# Side-chain swaps in a minibinder against a biotin/lipoyl-binding protein

The target is a biotin/lipoyl-binding protein from Desulfocapsaceae.

Target sequence: MKKFRVVVNGSEYNVEIEELSEQVTAPRPVAQTSSPAPVAQPKPASPAPAKPAAPQDTSVGGAIVAPMPGTILSVAVEAGATVKKGQTLLVLEAMKMENEIQAPADGVVQQVNVSKGLSVNAGDTLIVLS

Starting binder sequence: SSEADRLIAELDEYMPEADPEARRIFRRFKRVIRRIQNSPRLMRKFRYVLIQFIMMMRNNIRKAEKKGMSKKKIAKLLADMMAEFIKFIERNQ

This is the structural model for those sequences.
Amino acid sequence: MKKFRVVVNGSEYNVEIEELSEQVTAPRPVAQTSSPAPVAQPKPASPAPAKPAAPQDTSVGGAIVAPMPGTILSVAVEAGATVKKGQTLLVLEAMKMENEIQAPADGVVQQVNVSKGLSVNAGDTLIVLS
Amino acid sequence: SSEADRLIAELDEYMPEADPEARRIFRRFKRVIRRIQNSPRLMRKFRYVLIQFIMMMRNNIRKAEKKGMSKKKIAKLLADMMAEFIKFIERNQ
Repeated sequence: MKKFRVVVNGSEYNVEIEELSEQVTAPRPVAQTSSPAPVAQPKPASPAPAKPAAPQDTSVGGAIVAPMPGTILSVAVEAGATVKKGQTLLVLEAMKMENEIQAPADGVVQQVNVSKGLSVNAGDTLIVLS
Repeated sequence: SSEADRLIAELDEYMPEADPEARRIFRRFKRVIRRIQNSPRLMRKFRYVLIQFIMMMRNNIRKAEKKGMSKKKIAKLLADMMAEFIKFIERNQ
């Protein structure tokens, strides 16, 4: 049985099948997993509170959002990476041009919501920095 | 923000070379930016997309200049980008 781990925050699918009778269950602390899974949070609305919220501000801390509609051509960072202001985080194809999406400030990548090939709309959260 | 102000100043370099349609878009863009800056609600709503748009605009200016594009062509490029951004803001404010 092949095991694979699917964890989607903001979605519900936690599928884990694991075996091998050793300490395999030790969490791999630094998986350089390219998990550019599109955690599409068209609105990572708080799952929460029945407050009559203003339009959900899904950006928390340092959200990196798409400035225009387009398609993700490549993603250059992963969650946990340290980035500097001006560093290219991903490339977005928009208006028939390749547009480097850059970090507006130093930070650490908390979350990568997109992967190569994904179509996005303006305002969609692509990456979350802390 | 100061980045928006820097972009606006850079746009003044391209305004003289822009055709009338592009100039109209430049002026409309400046008004939209000022409106956002003067409204805490709009600023909270659009802060992140504005930051990325400004960075994208400035990066494209630098790339176009490196390729030797004329100021007139750059102005057209900028106007096209600004028109799409204005449409997004007006649809969502």

All structures and binding changes described here are computational predictions, not experimental observations.

## Step 1: V49I

V49I, in binder helix 3, is predicted to be beneficial. Valine contacts target V65, whereas isoleucine also reaches target P67 and A122, suggesting that its extra carbon fills out a nonpolar patch. Binder Y48 also gains a hydrogen bond to the backbone of target T58. This variant becomes the template, the best design so far, on which the next swaps are made and judged.

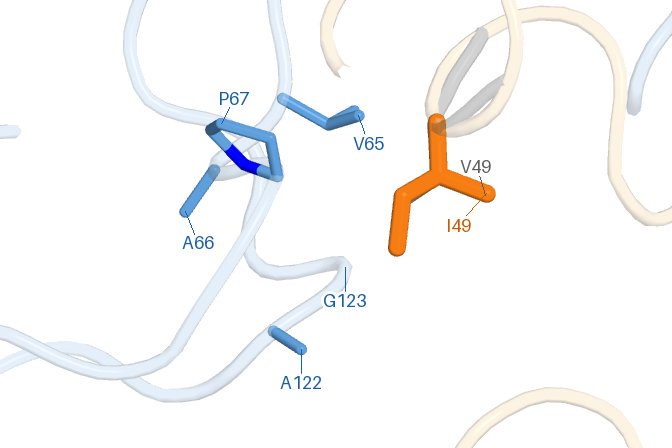
V49I near target V65, P67 and A122, with the old side chain gray, the new one orange and target residues blue. Dashes in these pictures mark polar contacts in a single prediction; some don't hold up in repeat predictions, and the text doesn't count them.

## Step 2: I49T, M56L, N60L and L77A

With I49T, M56L, N60L and L77A, predicted binding is greatly reduced, and no reliable complex emerges. In the template, I49 covers its nonpolar patch, M56 contacts target P67, M68 and N99, N60 hydrogen-bonds to target N99, and L77 meets target M97. Lost nonpolar bulk and a lost hydrogen bond could both contribute. The template stays.

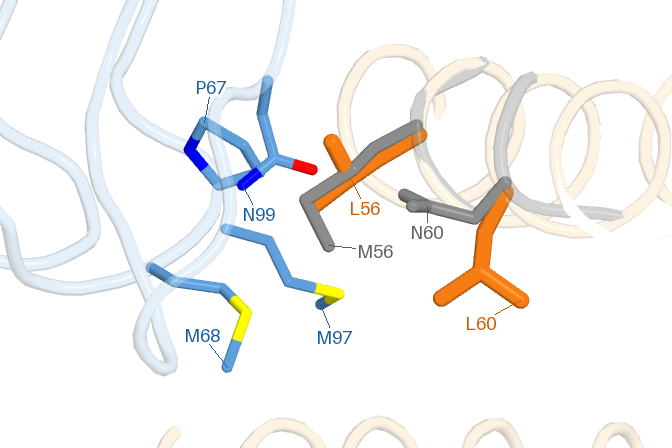
M56L and N60L near target P67, M68 and N99, with the variant overlaid on the template's pose.

## Step 3: F53I, N59H, K63Y and F88W

The combination of F53I, N59H, K63Y and F88W scores far below the template and is discarded. Before the swaps, F53 rests on target P67, N59 grazes target E100 and Q102, K63 hydrogen-bonds to the backbone of target E98, and F88 contacts target A122. Losing the ring against proline or the lysine's amine may matter, but the new placement is too uncertain to tell.

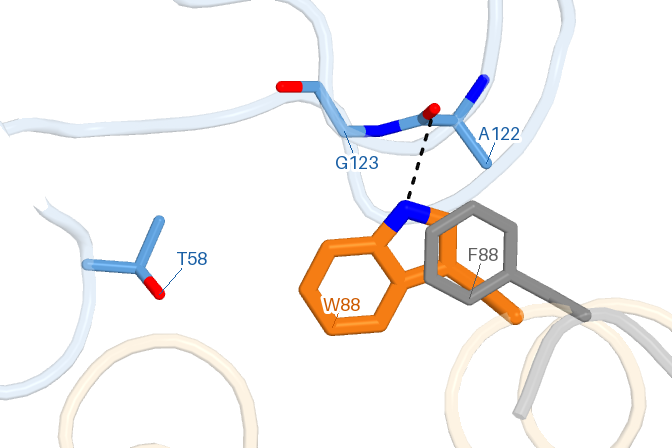
F88W near target T58, A122 and G123.

## Step 4: Q52K

Q52K is predicted to be strongly deleterious, leaving the binder without a dependable position. Glutamine in helix 3 lies against target I64 and P67 and hydrogen-bonds to the backbone of target Q102. Lysine probably fails to reproduce the amide's bonding while bringing a charge into nonpolar surroundings. Q52 is retained.

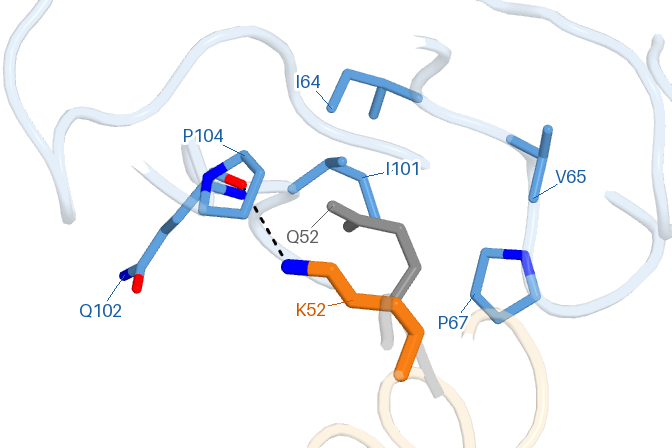
Q52K near target I64, P67 and Q102.

## Step 5: K45L, R47T, I49T and M56Y

Together, K45L, R47T, I49T and M56Y are expected to reduce affinity sharply, and the modelled arrangement becomes uncertain. In the template, K45 has no stable target contact and R47 only brushes target T58. Likelier causes are the smaller, polar threonine at 49 and the bulky ring replacing flexible M56 beside target P67 and M68, though neither is isolated. All are dropped.

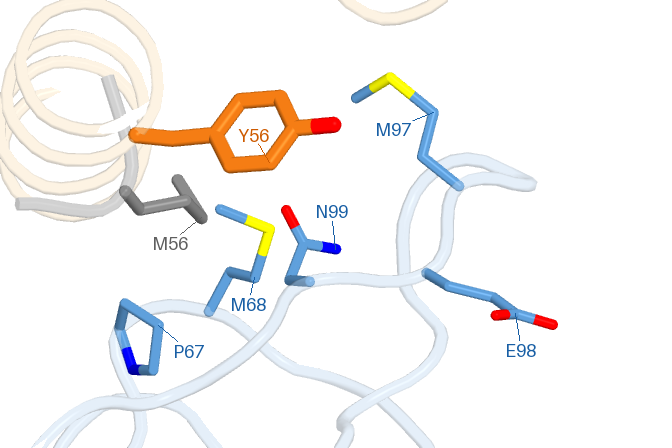
M56Y near target P67, M68 and N99.

## Step 6: L77M and E84L

For L77M and E84L, both in helix 4, the predicted effect is positive. Residue 77 keeps its contact with target M97. E84 lies against target M68, whereas L84 meets target M95. Replacing a carboxylate with leucine plausibly suits this methionine-rich surface, although either swap could supply the gain. Binder Y48 loses its contact and hydrogen bond with target T58. Both swaps enter the template.

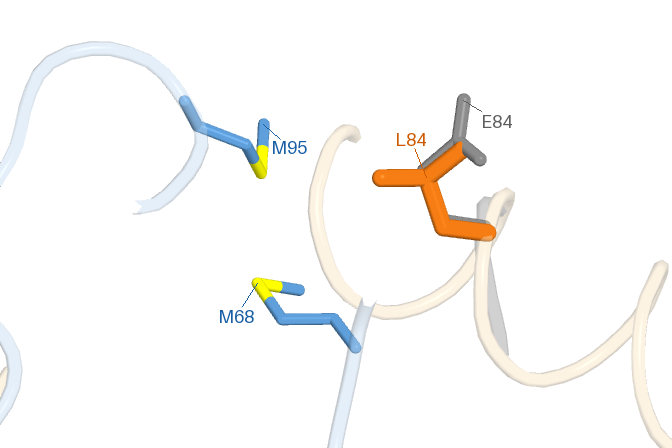
E84L near target M68 and M95.

## Step 7: I51L

I51L is predicted to be neutral. Both isomers contact target P104 from helix 3, so the branching pattern seems unimportant here. Elsewhere, binder M81 gains contact with target M97, and binder Q52 loses contact with target P67. The template keeps I51.

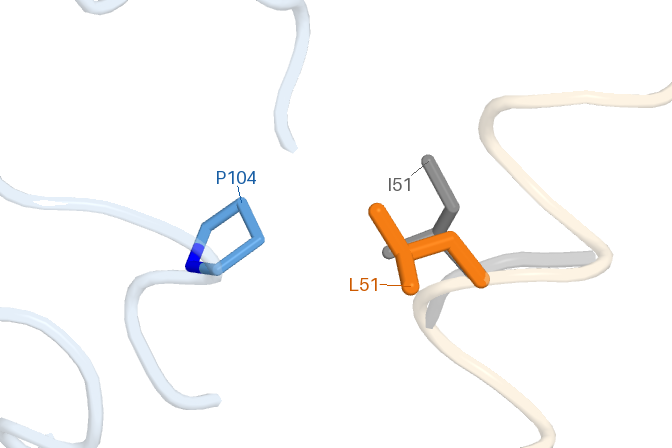
I51L beside target P104.

## Step 8: I49G

I49G scores far below the template. Isoleucine spans target V65, P67 and A122, while glycine only skims V65 and P67. Removing the side chain probably leaves a gap and may also loosen helix 3. New contacts from binder L84 to target M68 and binder F88 to target G123 do not compensate, and I49 stays.

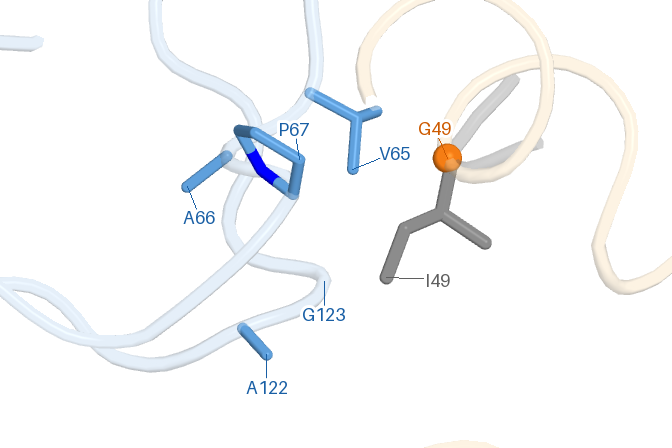
I49G near target V65, P67 and A122.

## Step 9: M55F

The predicted effect of M55F is strongly negative. Methionine in helix 3 touches both Q102 and P104 of the target, but phenylalanine keeps only P104. A rigid ring may fit this strand end less well than a flexible chain. Although binder L84 gains contact with target M68, the swap is rejected.

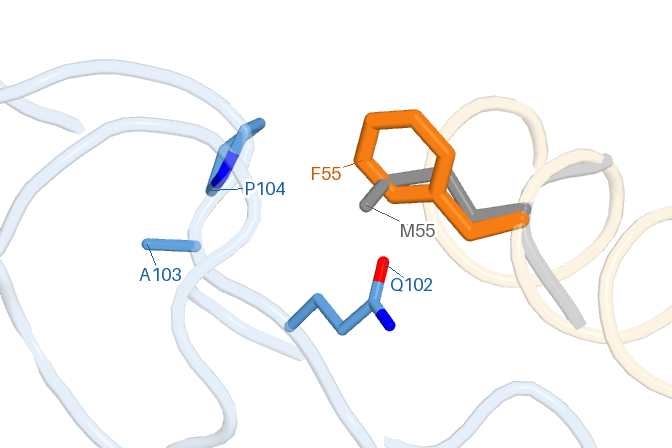
M55F near target Q102, A103 and P104, with the old binder overlaid on the new pose.

## Step 10: I8L, M15E, Y48N and K66R

I8L, M15E, Y48N and K66R are together expected to enhance affinity. Binder positions 8, 15 and 66 make no lasting target contact before or after. Y48 lies across target G62, A63 and V65, whereas N48 keeps V65 and hydrogen-bonds to the backbone of target T58 and V60. Binder N59 also gains a hydrogen bond to target Q102. A small amide engaging the loop backbone is a plausible explanation, but Y48N is not tested alone. All four swaps join the template.

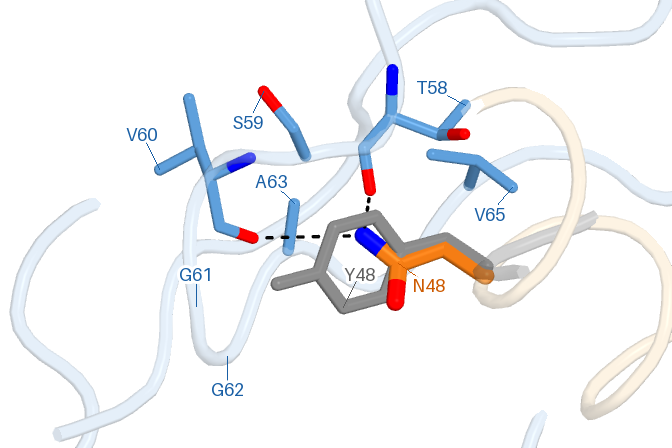
Y48N near target T58, V60, G62, A63 and V65.

## Step 11: E21A and F88Y

Predicted binding is essentially unchanged by E21A and F88Y. Position 21, in helix 2, has no persistent target contact with either side chain, and both rings at 88 rest on target A122. Neither swap is carried forward.

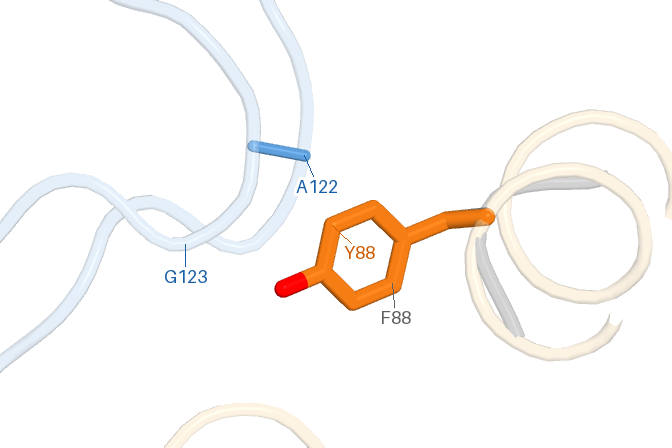
F88Y near target A122 and G123.

## Step 12: F53P and N60D

F53P with N60D is predicted to be highly deleterious, and the binder cannot be placed reliably. Proline removes the ring that contacts target P67 and probably distorts helix 3. Aspartate replaces the amide that hydrogen-bonds to target N99 with a negative charge, close to target E98. Either could be responsible, and the template stands.

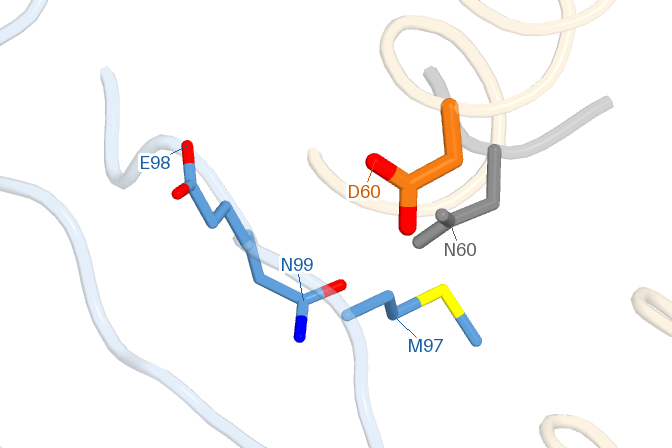
N60D near target M97, E98 and N99.

## Step 13: K45R

K45R scores level with the template. Lysine makes only glancing contact with target T58, and arginine makes none consistently. This helix 3 position appears peripheral, and the positive charge is conserved. K45 remains.

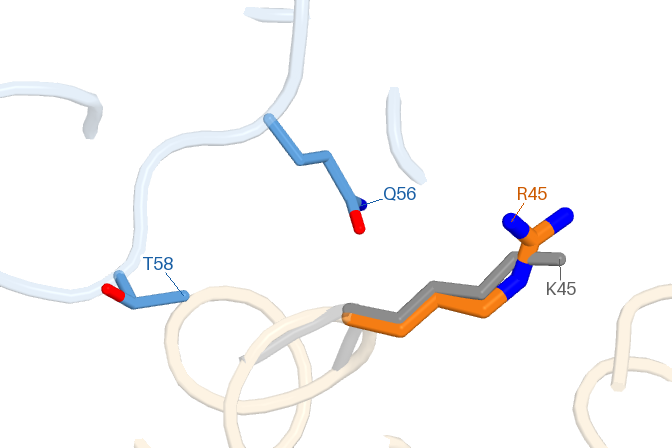
K45R near target Q56 and T58.

## Step 14: R6K and F88Y

The pair R6K and F88Y is predicted to be neutral. Neither basic residue at position 6, in helix 1, engages the target steadily. Y88 keeps the contact with target A122 and adds G123, without evident benefit. The pair is not adopted.

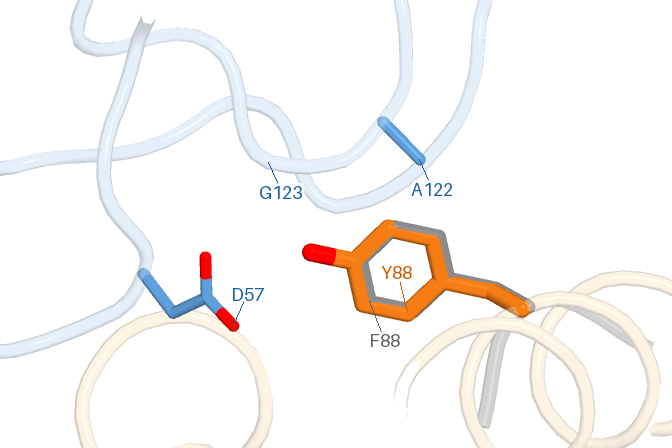
F88Y near target D57, A122 and G123.

## Step 15: F88Y

F88Y alone leaves predicted binding about the same. Tyrosine again extends from target A122 to G123. In agreement with steps 11 and 14, its hydroxyl seems tolerated but unhelpful, and F88 is kept.

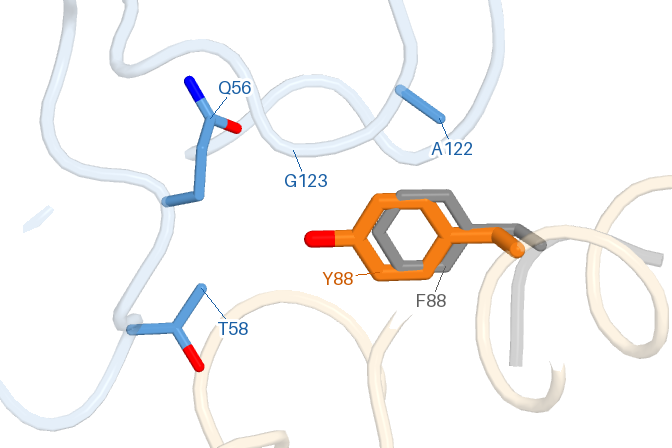
F88Y near target Q56, T58, A122 and G123.

## Step 16: F46L

F46L is expected to reduce affinity. Neither side chain has a stable target contact, yet hydrogen bonds are lost from binder N48 to the backbone of target V60 and from binder N59 to target Q102. The effect is probably indirect, with phenylalanine perhaps helping to hold helix 3 in place. The template retains F46.

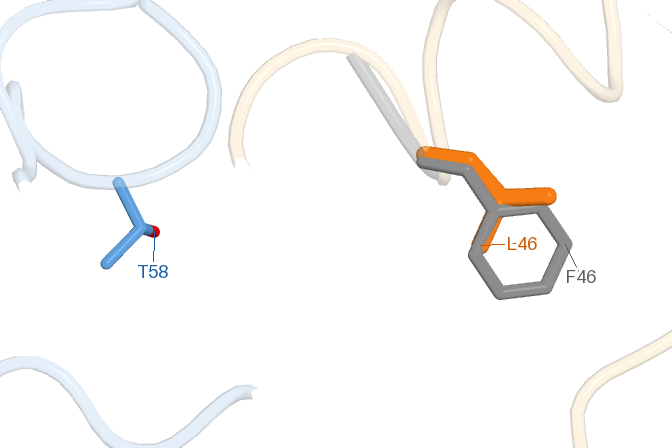
F46L with target T58.

## Step 17: E13K

For E13K, the predicted effect is negligible. The charge reversal lies in helix 1, away from the target. The hydrogen bond from binder N59 to target Q102 disappears here too, suggesting that it is dispensable. The swap is set aside.

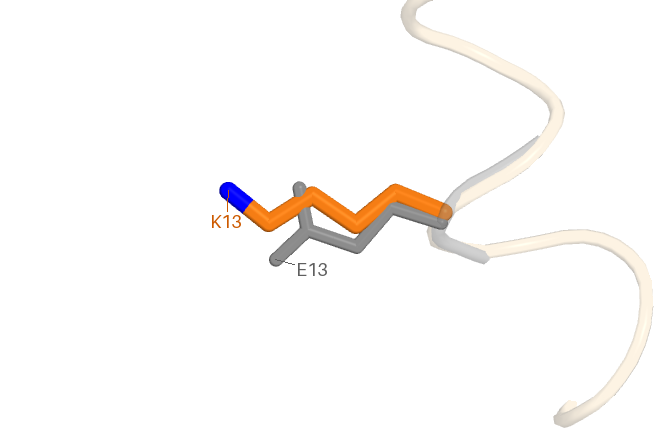
E13K, with no target residue close enough to be drawn.

## Step 18: N48D, M81R, L84M and F88P

Predicted binding is greatly reduced by N48D, M81R, L84M and F88P. D48 still touches target V65 but loses the hydrogen bonds to the T58 and V60 backbone, possibly because aspartate lacks a side-chain donor. R81 brings a charge against target M95 and M97 and loses M68, while M84 preserves contact with target M68 and M95. P88 gives up target A122 and may disturb helix 4.

The damage cannot be assigned to one swap. Added contacts from binder Q52 to target V65 and binder M55 to target A103 do not offset it, and the template stays.

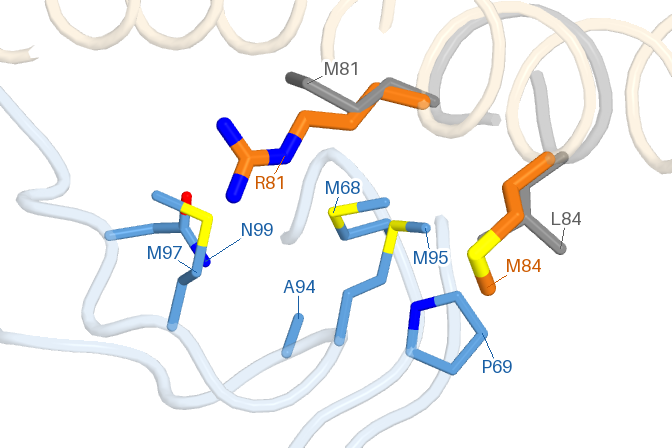
M81R and L84M near target M68, M95 and M97.

## Step 19: R44L, I49M, Q52K and D80H

The variant carrying R44L, I49M, Q52K and D80H scores far below the template, with no trustworthy binding geometry. In the template, R44 grazes target S59, D80 contacts target M95, and I49 and Q52 both meet target P67. Q52K had a similar effect alone in step 4 and may suffice to explain this one, so little is learned about the other swaps. None is kept.

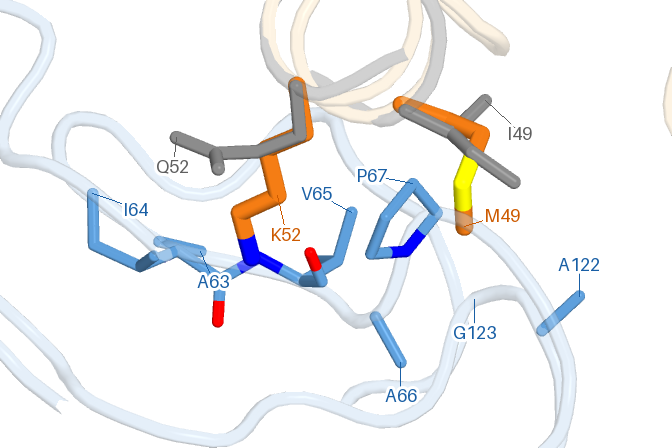
I49M and Q52K near target I64, V65, P67 and A122, with the variant overlaid on the template's pose.

## Final design and target preferences

The best design is the template from step 10, carrying I8L, M15E, Y48N, V49I, K66R, L77M and E84L. It scores far above the starting binder, and its interface is predicted with confidence.

Final binder sequence: SSEADRLLAELDEYEPEADPEARRIFRRFKRVIRRIQNSPRLMRKFRNILIQFIMMMRNNIRKAERKGMSKKKIAKMLADMMALFIKFIERNQ

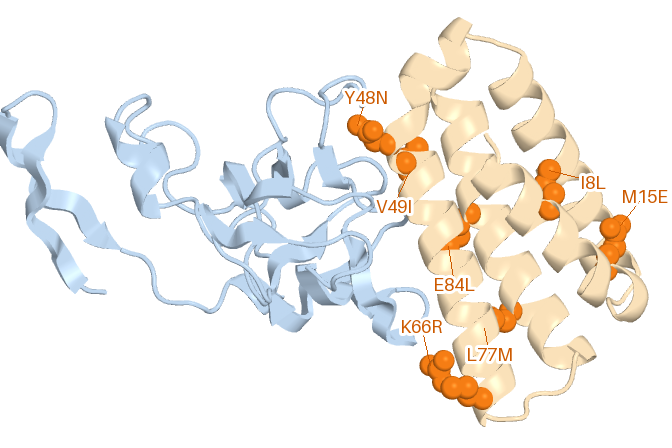
The final complex, with the target pale blue, the binder pale orange and side chains that differ from the start as orange spheres.

The predictions favor a helix 3 that fits closely around target V65 and P67 and reaches Q102 and P104. Single swaps give the clearest evidence: isoleucine at binder position 49 over valine or glycine, neutral glutamine at 52 over lysine, and flexible methionine at 55 over phenylalanine. Phenylalanine is also preferred to leucine at 46, despite making no steady target contact.

Combined swaps give weaker support for the remaining positions. The favored design has nonpolar F53 and M56 against target P67, and M77, M81 and L84 against the patch formed by target M68, M95 and M97. Its polar contacts include binder N48 to the backbone of target T58 and V60, binder N60 to target N99, and binder K63 to the backbone of target E98. Position 51 accepts isoleucine or leucine, and position 88 accepts phenylalanine or tyrosine.

The predictions argue against emptying position 49, putting lysine at 52 or placing a rigid ring at 55. Less directly, they discourage prolines in the contacting helices, acidic replacements for N48 or N60, and a charge at 81.